The target is a bacterial NAD(P)-binding domain-containing protein.

Target sequence: MTRILIIGASGQISQEAIDLYLQNTDFDLTLLARNKAKLPEYDSNRVTIIEGDATDKNTVANALDNVDTVFVSSTGETLGAQAKTVIESMDDNGTKRLIFVTSLNTLHEVPGKFGEWNDENIGPYLAPFREATEAIESSDLDYTIFRPAWLTNYDEIDYEVTQRDEPFKGTEVSRKSVADLAVKISQDPKLHSKENIGLNKPNTDGDKPSWM

Starting antibody Fv, with heavy chain (HC) and light chain (LC) each numbered sequentially: VH: QVQLTESGPGLVAPSQSLSITCTVSGFSDDLGAIHWVRQPPGKGLEWLVVINVVGIKKYNSALKSRLSISKDNSKSQVFLKMNSLQTDDTAMYYCARGFSFQYWGQGTTLTVSS VL: DIELTQSPATLSVTPGDSVSLSCRASQSVYGYLHWYQQKSHESPRLLIKYATTLESGIPSRFSGSGSGTDFTLSINSVETEDFGMYFCQQVNTVPLTFGGGTKLEIK

The predicted pose of the binder on its target:
Amino acid sequence: MTRILIIGASGQISQEAIDLYLQNTDFDLTLLARNKAKLPEYDSNRVTIIEGDATDKNTVANALDNVDTVFVSSTGETLGAQAKTVIESMDDNGTKRLIFVTSLNTLHEVPGKFGEWNDENIGPYLAPFREATEAIESSDLDYTIFRPAWLTNYDEIDYEVTQRDEPFKGTEVSRKSVADLAVKISQDPKLHSKENIGLNKPNTDGDKPSWM
Amino acid sequence: QVQLTESGPGLVAPSQSLSITCTVSGFSDDLGAIHWVRQPPGKGLEWLVVINVVGIKKYNSALKSRLSISKDNSKSQVFLKMNSLQTDDTAMYYCARGFSFQYWGQGTTLTVSS
Amino acid sequence: DIELTQSPATLSVTPGDSVSLSCRASQSVYGYLHWYQQKSHESPRLLIKYATTLESGIPSRFSGSGSGTDFTLSINSVETEDFGMYFCQQVNTVPLTFGGGTKLEIK
Repeated sequence: MTRILIIGASGQISQEAIDLYLQNTDFDLTLLARNKAKLPEYDSNRVTIIEGDATDKNTVANALDNVDTVFVSSTGETLGAQAKTVIESMDDNGTKRLIFVTSLNTLHEVPGKFGEWNDENIGPYLAPFREATEAIESSDLDYTIFRPAWLTNYDEIDYEVTQRDEPFKGTEVSRKSVADLAVKISQDPKLHSKENIGLNKPNTDGDKPSWM
Repeated sequence: QVQLTESGPGLVAPSQSLSITCTVSGFSDDLGAIHWVRQPPGKGLEWLVVINVVGIKKYNSALKSRLSISKDNSKSQVFLKMNSLQTDDTAMYYCARGFSFQYWGQGTTLTVSS
Repeated sequence: DIELTQSPATLSVTPGDSVSLSCRASQSVYGYLHWYQQKSHESPRLLIKYATTLESGIPSRFSGSGSGTDFTLSINSVETEDFGMYFCQQVNTVPLTFGGGTKLEIK
């Protein structure tokens, strides 16, 4: 039975992903969260919860038991260290498939006035994402990195992707859309193998997020 | 275009507290990210603190225990407070907007002297 | 904290000379480095943002290059209004530290 490890399980993208995994697949889930009290109760024997910090190698190693794919949707100042610990533990364990969520403009790839707006307003808050990206792209893992646009909570799946060397498109994307691609990659691990991709809702170009 | 203007007390005694205001005008958006930067006379620049567009604050860790930053969007103002002033806090205090630091105020001088 | 080391501390030149100013970071800041000019009793003026992008309104004789830890500001054919202090600043990692400056002065 396929097993997915979700790191940062209490986060909003992760919650959308858990729902889609349980609804649309027969996969088992291991959830890693720093505070398991933030997770809903799951009425399913498919879900295993581990409480711990993803910077702790023993925690990550235990969470990788029988795991086929790792999905990381976490934030904060330690995200670079989390990425390094996850990579080291996956190398030791032999698990290859990694899906890792970063952010638009992590590569300074957003063009035009929207790029300028992001540079002016978000800037150094992306440094942990840059550190994580460098570590992942230097690894031997079979990774896919997501750079989603500004996140919405719309109940929709509507997105397009851009490659690492393409200009970033759009301004927004739903958390459910990001989660949907993670589920699709888990069902077809060759999809977007060794890619760093932007995610956006089509036809949302603009100089800033519409609600700003 | 965007303009920033600092205002503050000018002269304060050691051990007292400072409050400096940055007033931001000439923009079509919200305040954006606002930084405080200081420069002692004849010396280099020291970054102090930022409050970003969504209200998240980051501090120079060396000064964090003495600093606070807040904003009032309705008045387009950002406030710097600094406690326990010492003579080596004497400097020009600037506010700046954005992480490109394109827009700077003219600065306001703080002298800490007994 | 990321330390930025600027060299030389002082550079004496004649108008018309071309010069290069160095900024070295203690660890990678990728391309997140700005260059400023500051004249006496004035606020810093942004010249180059993100290592290589010329700020609007800045003369094309200014250019920036480098990435990672080693950065250069170049001035092609120095003019009399270019004399003053030059600072670099990294904006990758809080605190957003500045270099100690290079004084560009007339010979």

All structures and binding effects are predictions from modelled interfaces, not measurements.

Carrying LC V91S, the binder is predicted to attach more firmly. In CDR-L3, valine only grazes target P124, and serine grazes target G123 as well. Elsewhere, HC D30 gains a salt bridge with target K208, the HC A33 backbone a hydrogen bond to target N121, and LC Y32 contact with target H108. The smaller side chain may let neighboring loops settle. This mutant becomes the best design so far.

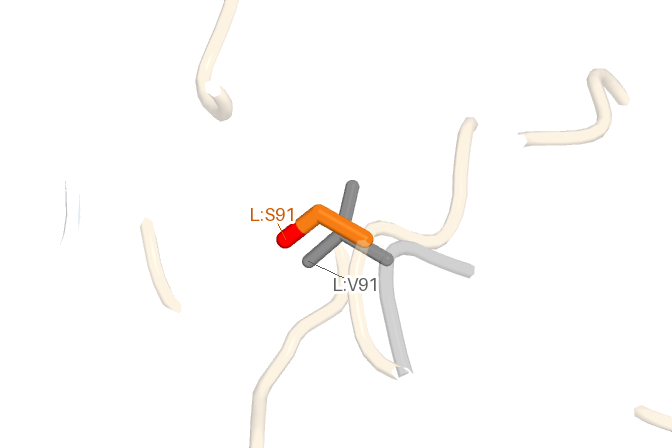
LC V91S, with no target residue near enough to draw; close-ups show old side chains in gray, new ones in orange and target residues in blue. Each close-up shows one of several predicted models, with close polar atoms joined by dashes; the text counts only contacts that most of the models share.

Predicted binding with HC I56L and F99Y plus LC Y30L and Y50I worsens. HC L56 loses the backbone hydrogen bond to target Y125, and HC Y99 trades packing on that residue for target I122 and G123. Replacing the LC tyrosines removes hydrogen bonds to target E134, D119 and E120. These polar losses may contribute, but no mutation is isolated, and none is kept.

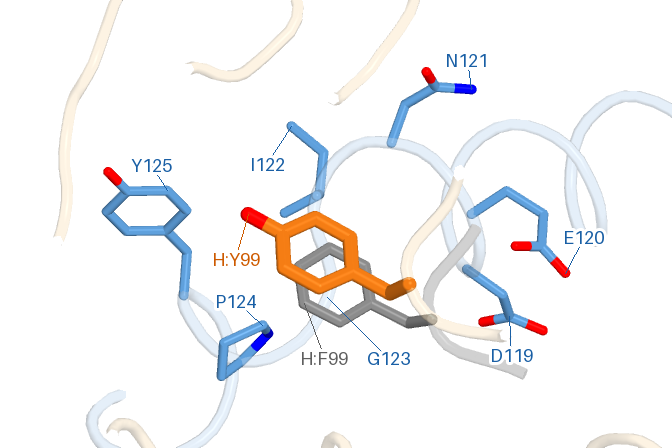
HC F99Y beside target residues D119 to Y125.

Computed affinity following HC D29S and N52H plus LC Y32R and K49L turns out much lower. No reliable binding arrangement emerges. Previously, HC D29 paired with target K208, HC N52 lay against target Y125, and LC Y32 contacted target H108 and R130; framework LC K49 had no stable contact. Placing arginine near target R130 could cause repulsion, though the cause remains unresolved. The set is dropped.

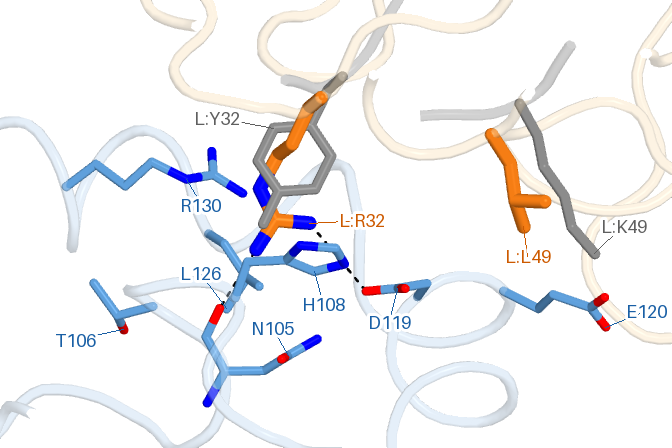
LC Y32R and K49L near target H108, D119, E120 and R130.

On this prediction, HC S100T with LC V94L would make binding weaker. In CDR-H3, threonine keeps serine's hydrogen bonds to target E120 and adds packing, while leucine in CDR-L3 still rests on target P124. However, HC D30, HC A33 and LC Y50 lose polar contacts with target K208, N121 and D119, respectively. The extra bulk may shift the fit, and neither mutation is retained.

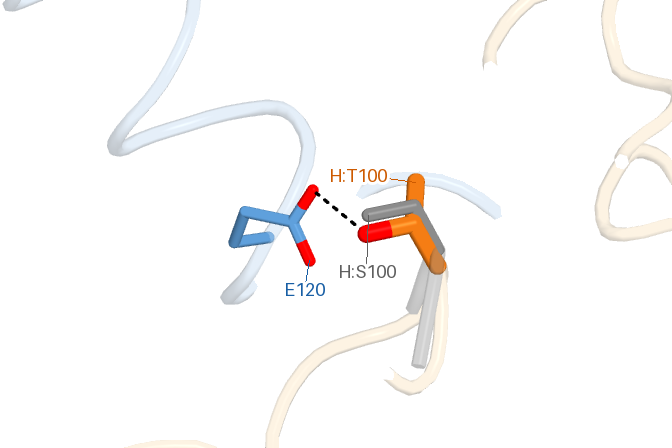
HC S100T beside target E120.

With HC N52Y and V53F plus LC Y30K and Y50K, the binder is expected to bind far more loosely. Its placement is too uncertain to assign contacts. The mutations enlarge CDR-H2 residues that lay against target Y125, W117 and N121, and replace LC tyrosines that hydrogen-bonded to target E134, D119 and E120. Crowding or lost aromatic packing could be responsible. The mutant is discarded.

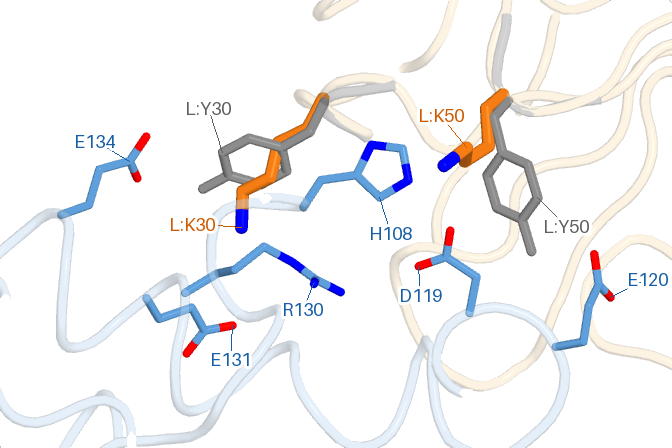
LC Y50K and Y30K, laid onto the earlier design's pose, near target D119, E120, R130 and E134.

The pair HC G32Y and G98F is predicted to be unfavorable. Where the glycines made little contact, the CDR-H1 tyrosine packs against target W117 and N121, and the CDR-H3 phenylalanine against target E120. Yet HC F99 loses its backbone-to-backbone hydrogen bond with target E120, and LC Y50 its bond to target D119. Added packing apparently fails to compensate, so both glycines stay.

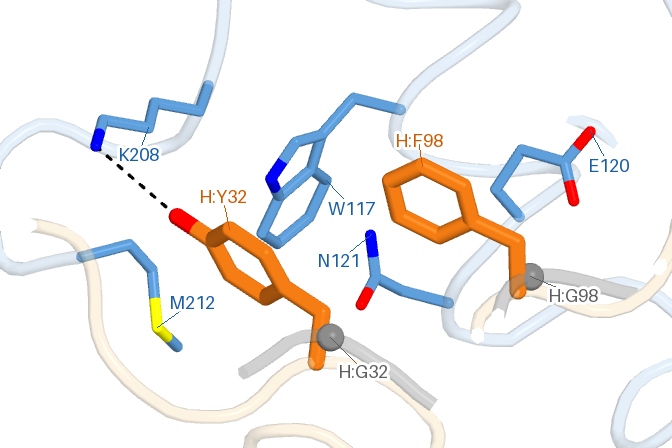
HC G32Y and G98F near target W117, E120 and N121.

Carrying LC Y50V, the binder should attach with about equal firmness in the model. This CDR-L2 position gives up hydrogen bonds and packing at target D119 and E120 and meets target H108 instead, while HC F99 gains contact with target I122. The tyrosine's bonds thus appear dispensable. The best design so far is unchanged.

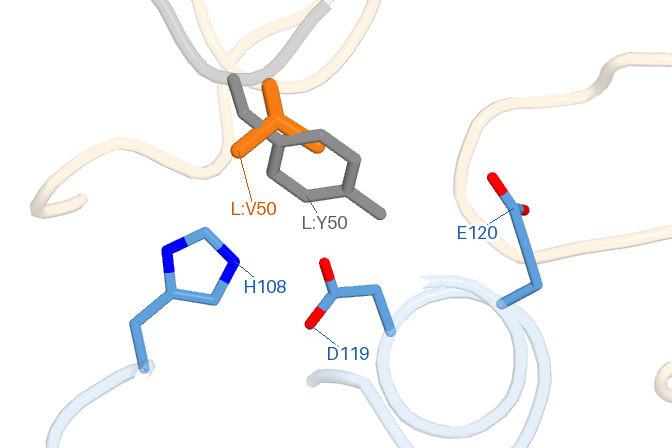
LC Y50V near target H108, D119 and E120.

Modelled binding with HC A33S and G98T plus LC S91Y and L96W worsens sharply. HC S33 hydrogen-bonds to target E120 and N121, and HC T98 packs against target E120, with which HC R97 gains a salt bridge. LC Y91 has no lasting contact, and LC W96 stays on target P124. Meanwhile, HC F99 loses its backbone hydrogen bonds to target E120, suggesting that the new contacts come at the expense of a better arrangement. Nothing is carried forward.

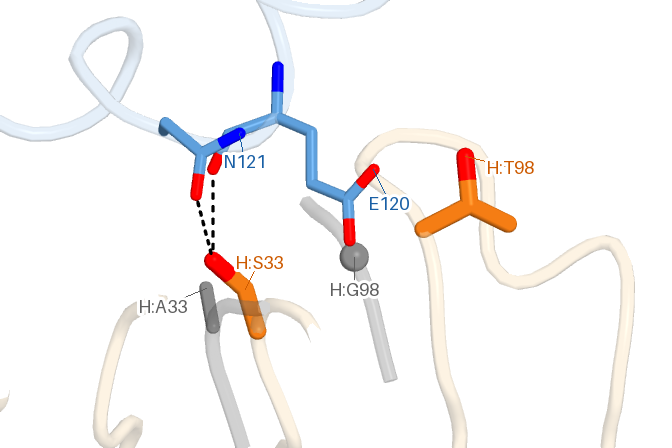
HC A33S and G98T beside target E120 and N121.

Predicted affinity following HC A33I and I56M plus LC Y30P and N92R turns out far lower. The model cannot place this mutant with confidence. The original residues hydrogen-bonded to target N121, Y125, E134 and R130, respectively. Proline may distort CDR-L1, and arginine may repel target R130, but their effects cannot be separated from the others. The set is rejected.

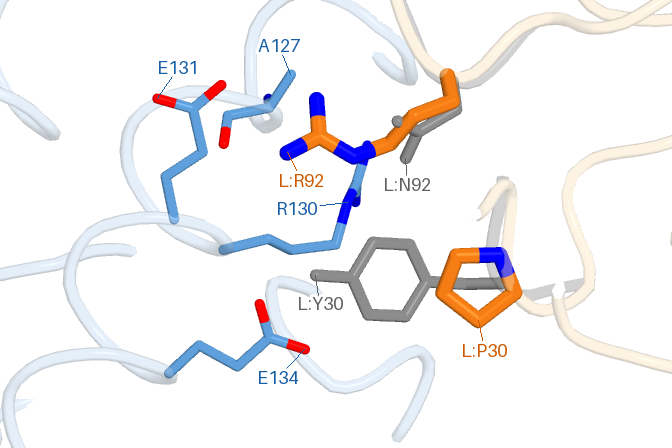
LC N92R and Y30P, laid onto the earlier design's pose, near target A127, R130, E131 and E134.

By this prediction, LC Y50N with T93S would make binding stronger. LC N50 rests against target H108 in place of the tyrosine's bonds to target D119 and E120. In CDR-L3, serine skims target P124 and A127 just as threonine did. The contacts do not explain the gain. Both mutations enter the best design so far.

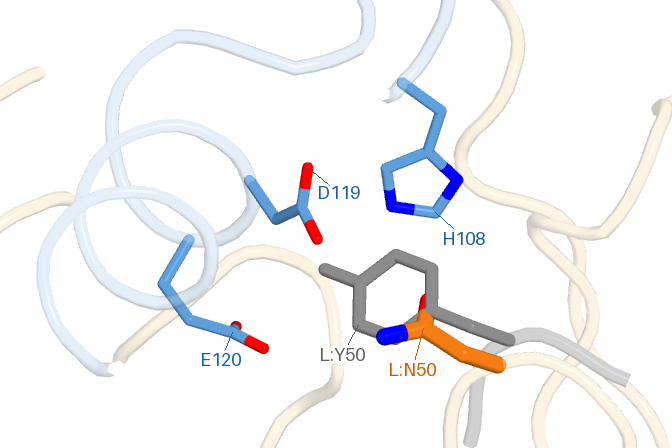
LC Y50N near target H108, D119 and E120.

With the reversion LC S91V, the binder is computed to bind more loosely. Valine again only brushes target P124, while HC A33 loses its bond to target N121 and LC V94 its packing on target P124. Serine is thus favored in both backgrounds, probably through its effect on neighboring residues, and it stays.

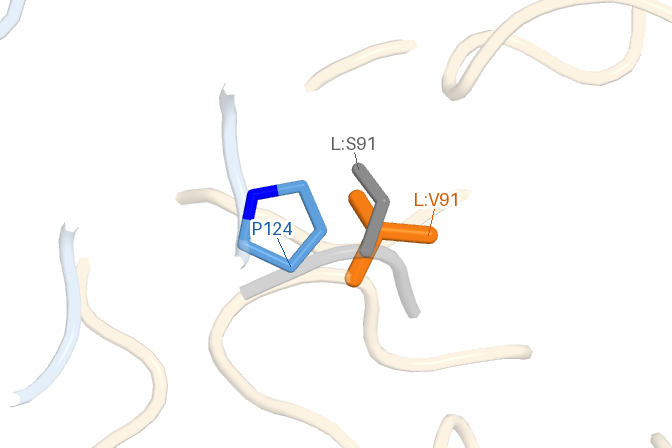
LC S91V beside target P124.

The combination of HC N52D and S100R with LC Y30F and L96F is predicted to be strongly unfavorable. No dependable complex is obtained. It introduces a charge beside target Y125, enlarges the LC contact with target P124, and removes hydroxyls that bonded to target E120 and E134. Arginine could in principle pair with target E120, but may be too long for the serine's place. The mutant is set aside.

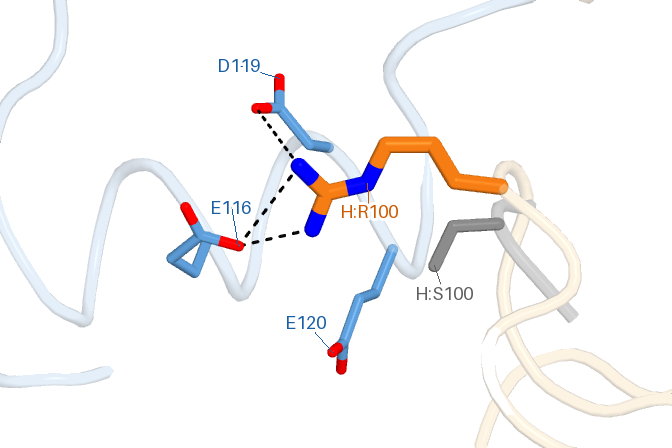
HC S100R near target E116, D119 and E120.

Carrying HC V54E, K58R and F99M plus LC N92Y, the binder is expected to attach more firmly. In CDR-H2, E54 keeps contact with target W150 but not M212, and R58 packs against target E77 and Y125, replacing lysine's salt bridge to the former. HC M99 preserves phenylalanine's packing and backbone bonds to target E120. LC Y92 lies against target R130 instead of hydrogen-bonding to it.

HC V50 and V53 gain packing on target Y125 and M212, respectively, while the bonds from HC A33 to target N121 and LC Y30 to target E134 disappear. Better packing may outweigh these losses, though no single mutation can be credited. This mutant becomes the best design so far.

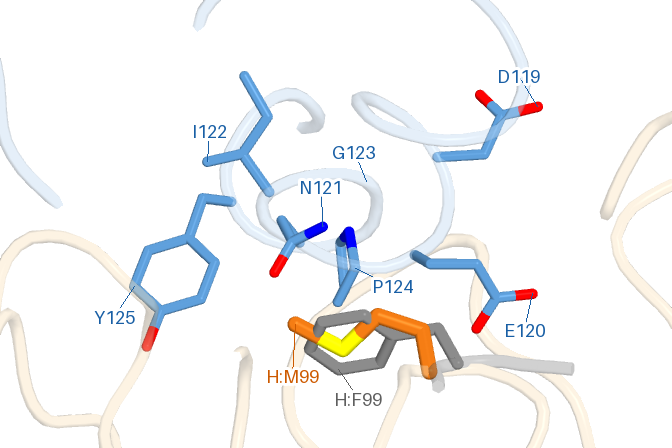
HC F99M beside target residues D119 to Y125.

Predicted binding with HC R58Q worsens greatly. Glutamine still lies against target Y125 but no longer reaches target E77. Since lysine and arginine both contact this glutamate, the position probably needs a long, positively charged side chain. Arginine is kept.

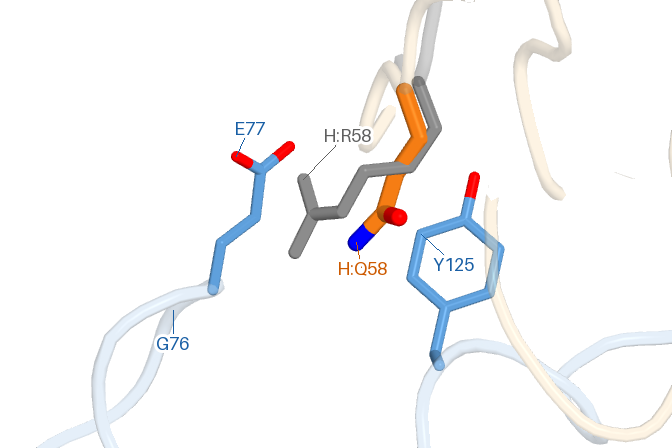
HC R58Q near target G76, E77 and Y125.

Modelled affinity following HC V50L and S100G turns out much lower. Leucine extends the CDR-H2 packing from target Y125 to P124, but glycine loses serine's hydrogen bonds to target E120. HC M99 also loses its backbone bonds there, and HC R58 leaves target E77. New contacts from HC A33 to target E120 and HC D29 to target K208 apparently cannot make up for this. Neither mutation is adopted.

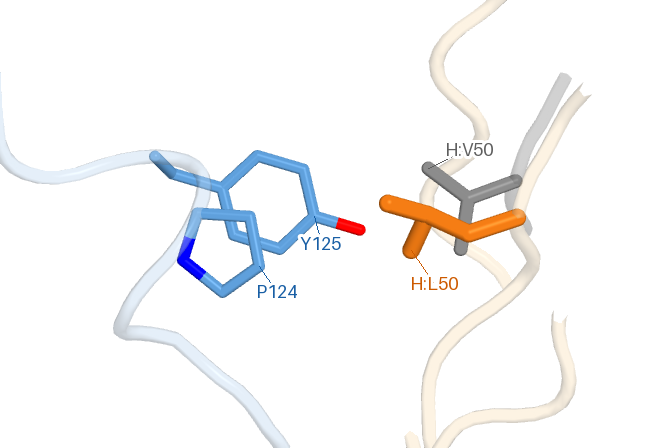
HC V50L beside target P124 and Y125.

On this prediction, HC V53P would make binding essentially no different. Proline keeps valine's packing against target N121 and M212 but not W150, while HC D29 and A33 regain bonds to target K208 and N121. Either compact nonpolar residue seems to fit, and valine remains.

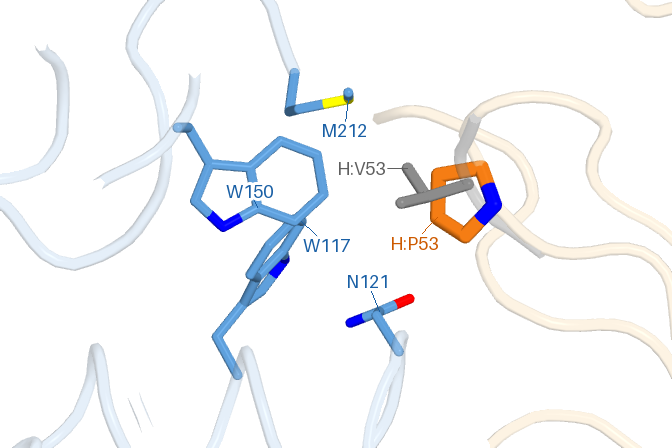
HC V53P near target W117, N121, W150 and M212.

With the reversion LC N50Y, the binder is predicted to bind much like the best design so far. Asparagine has no persistent contact in this background, whereas tyrosine packs against target D119 and E120 and hydrogen-bonds to the latter. HC D29 also pairs with target K208. These additions bring no clear benefit, so asparagine is retained.

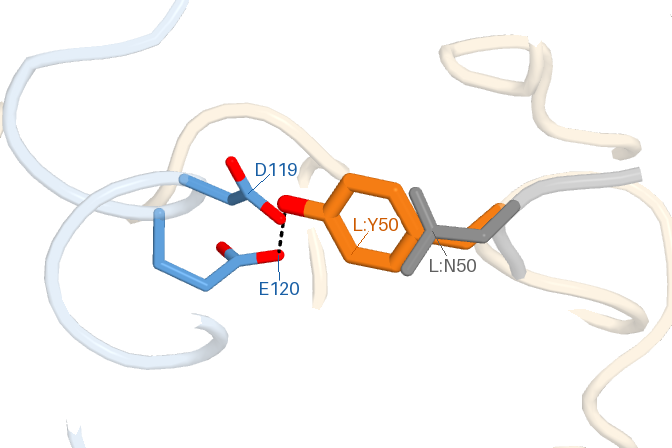
LC N50Y beside target D119 and E120.

The best design overall carries HC V54E, K58R and F99M with LC Y50N, V91S, N92Y and T93S. It is predicted to bind far better than the starting design, and its interface is modelled with confidence.

Final sequence: VH: QVQLTESGPGLVAPSQSLSITCTVSGFSDDLGAIHWVRQPPGKGLEWLVVINVEGIKRYNSALKSRLSISKDNSKSQVFLKMNSLQTDDTAMYYCARGMSFQYWGQGTTLTVSS VL: DIELTQSPATLSVTPGDSVSLSCRASQSVYGYLHWYQQKSHESPRLLIKNATTLESGIPSRFSGSGSGTDFTLSINSVETEDFGMYFCQQSYSVPLTFGGGTKLEIK

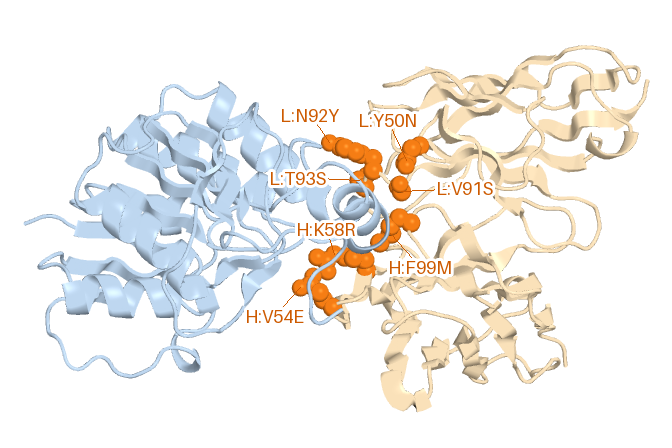
The final complex, with the target in pale blue, the binder in pale orange and side chains that differ from the start as orange spheres.

The predictions favor a binder centered on the helical stretch from target E120 to Y125. At target E120, they favor backbone hydrogen bonds from HC 99, where phenylalanine or methionine supplies packing, and a small hydroxyl-bearing serine at HC 100. Target Y125 is met by HC V50, N52, I56 and R58, and target P124 by the aliphatic LC V94 and L96. The clearest single-position preferences are a long, basic residue at HC 58, facing target E77, and serine over valine at LC 91. At the edges, a compact nonpolar HC 53 suits target N121 and M212, and LC tyrosines cover target H108 and R130. LC 50 accepts tyrosine, valine or asparagine, and a salt bridge to target K208 appears optional.

The predictions disfavor losing the contact with target E77 or the backbone pairing with target E120, even when other contacts are gained. Added bulk at HC 32, 33, 98 and 100, replacement of HC N52, and arginine beside target R130 also warrant caution, although each appears only alongside other mutations.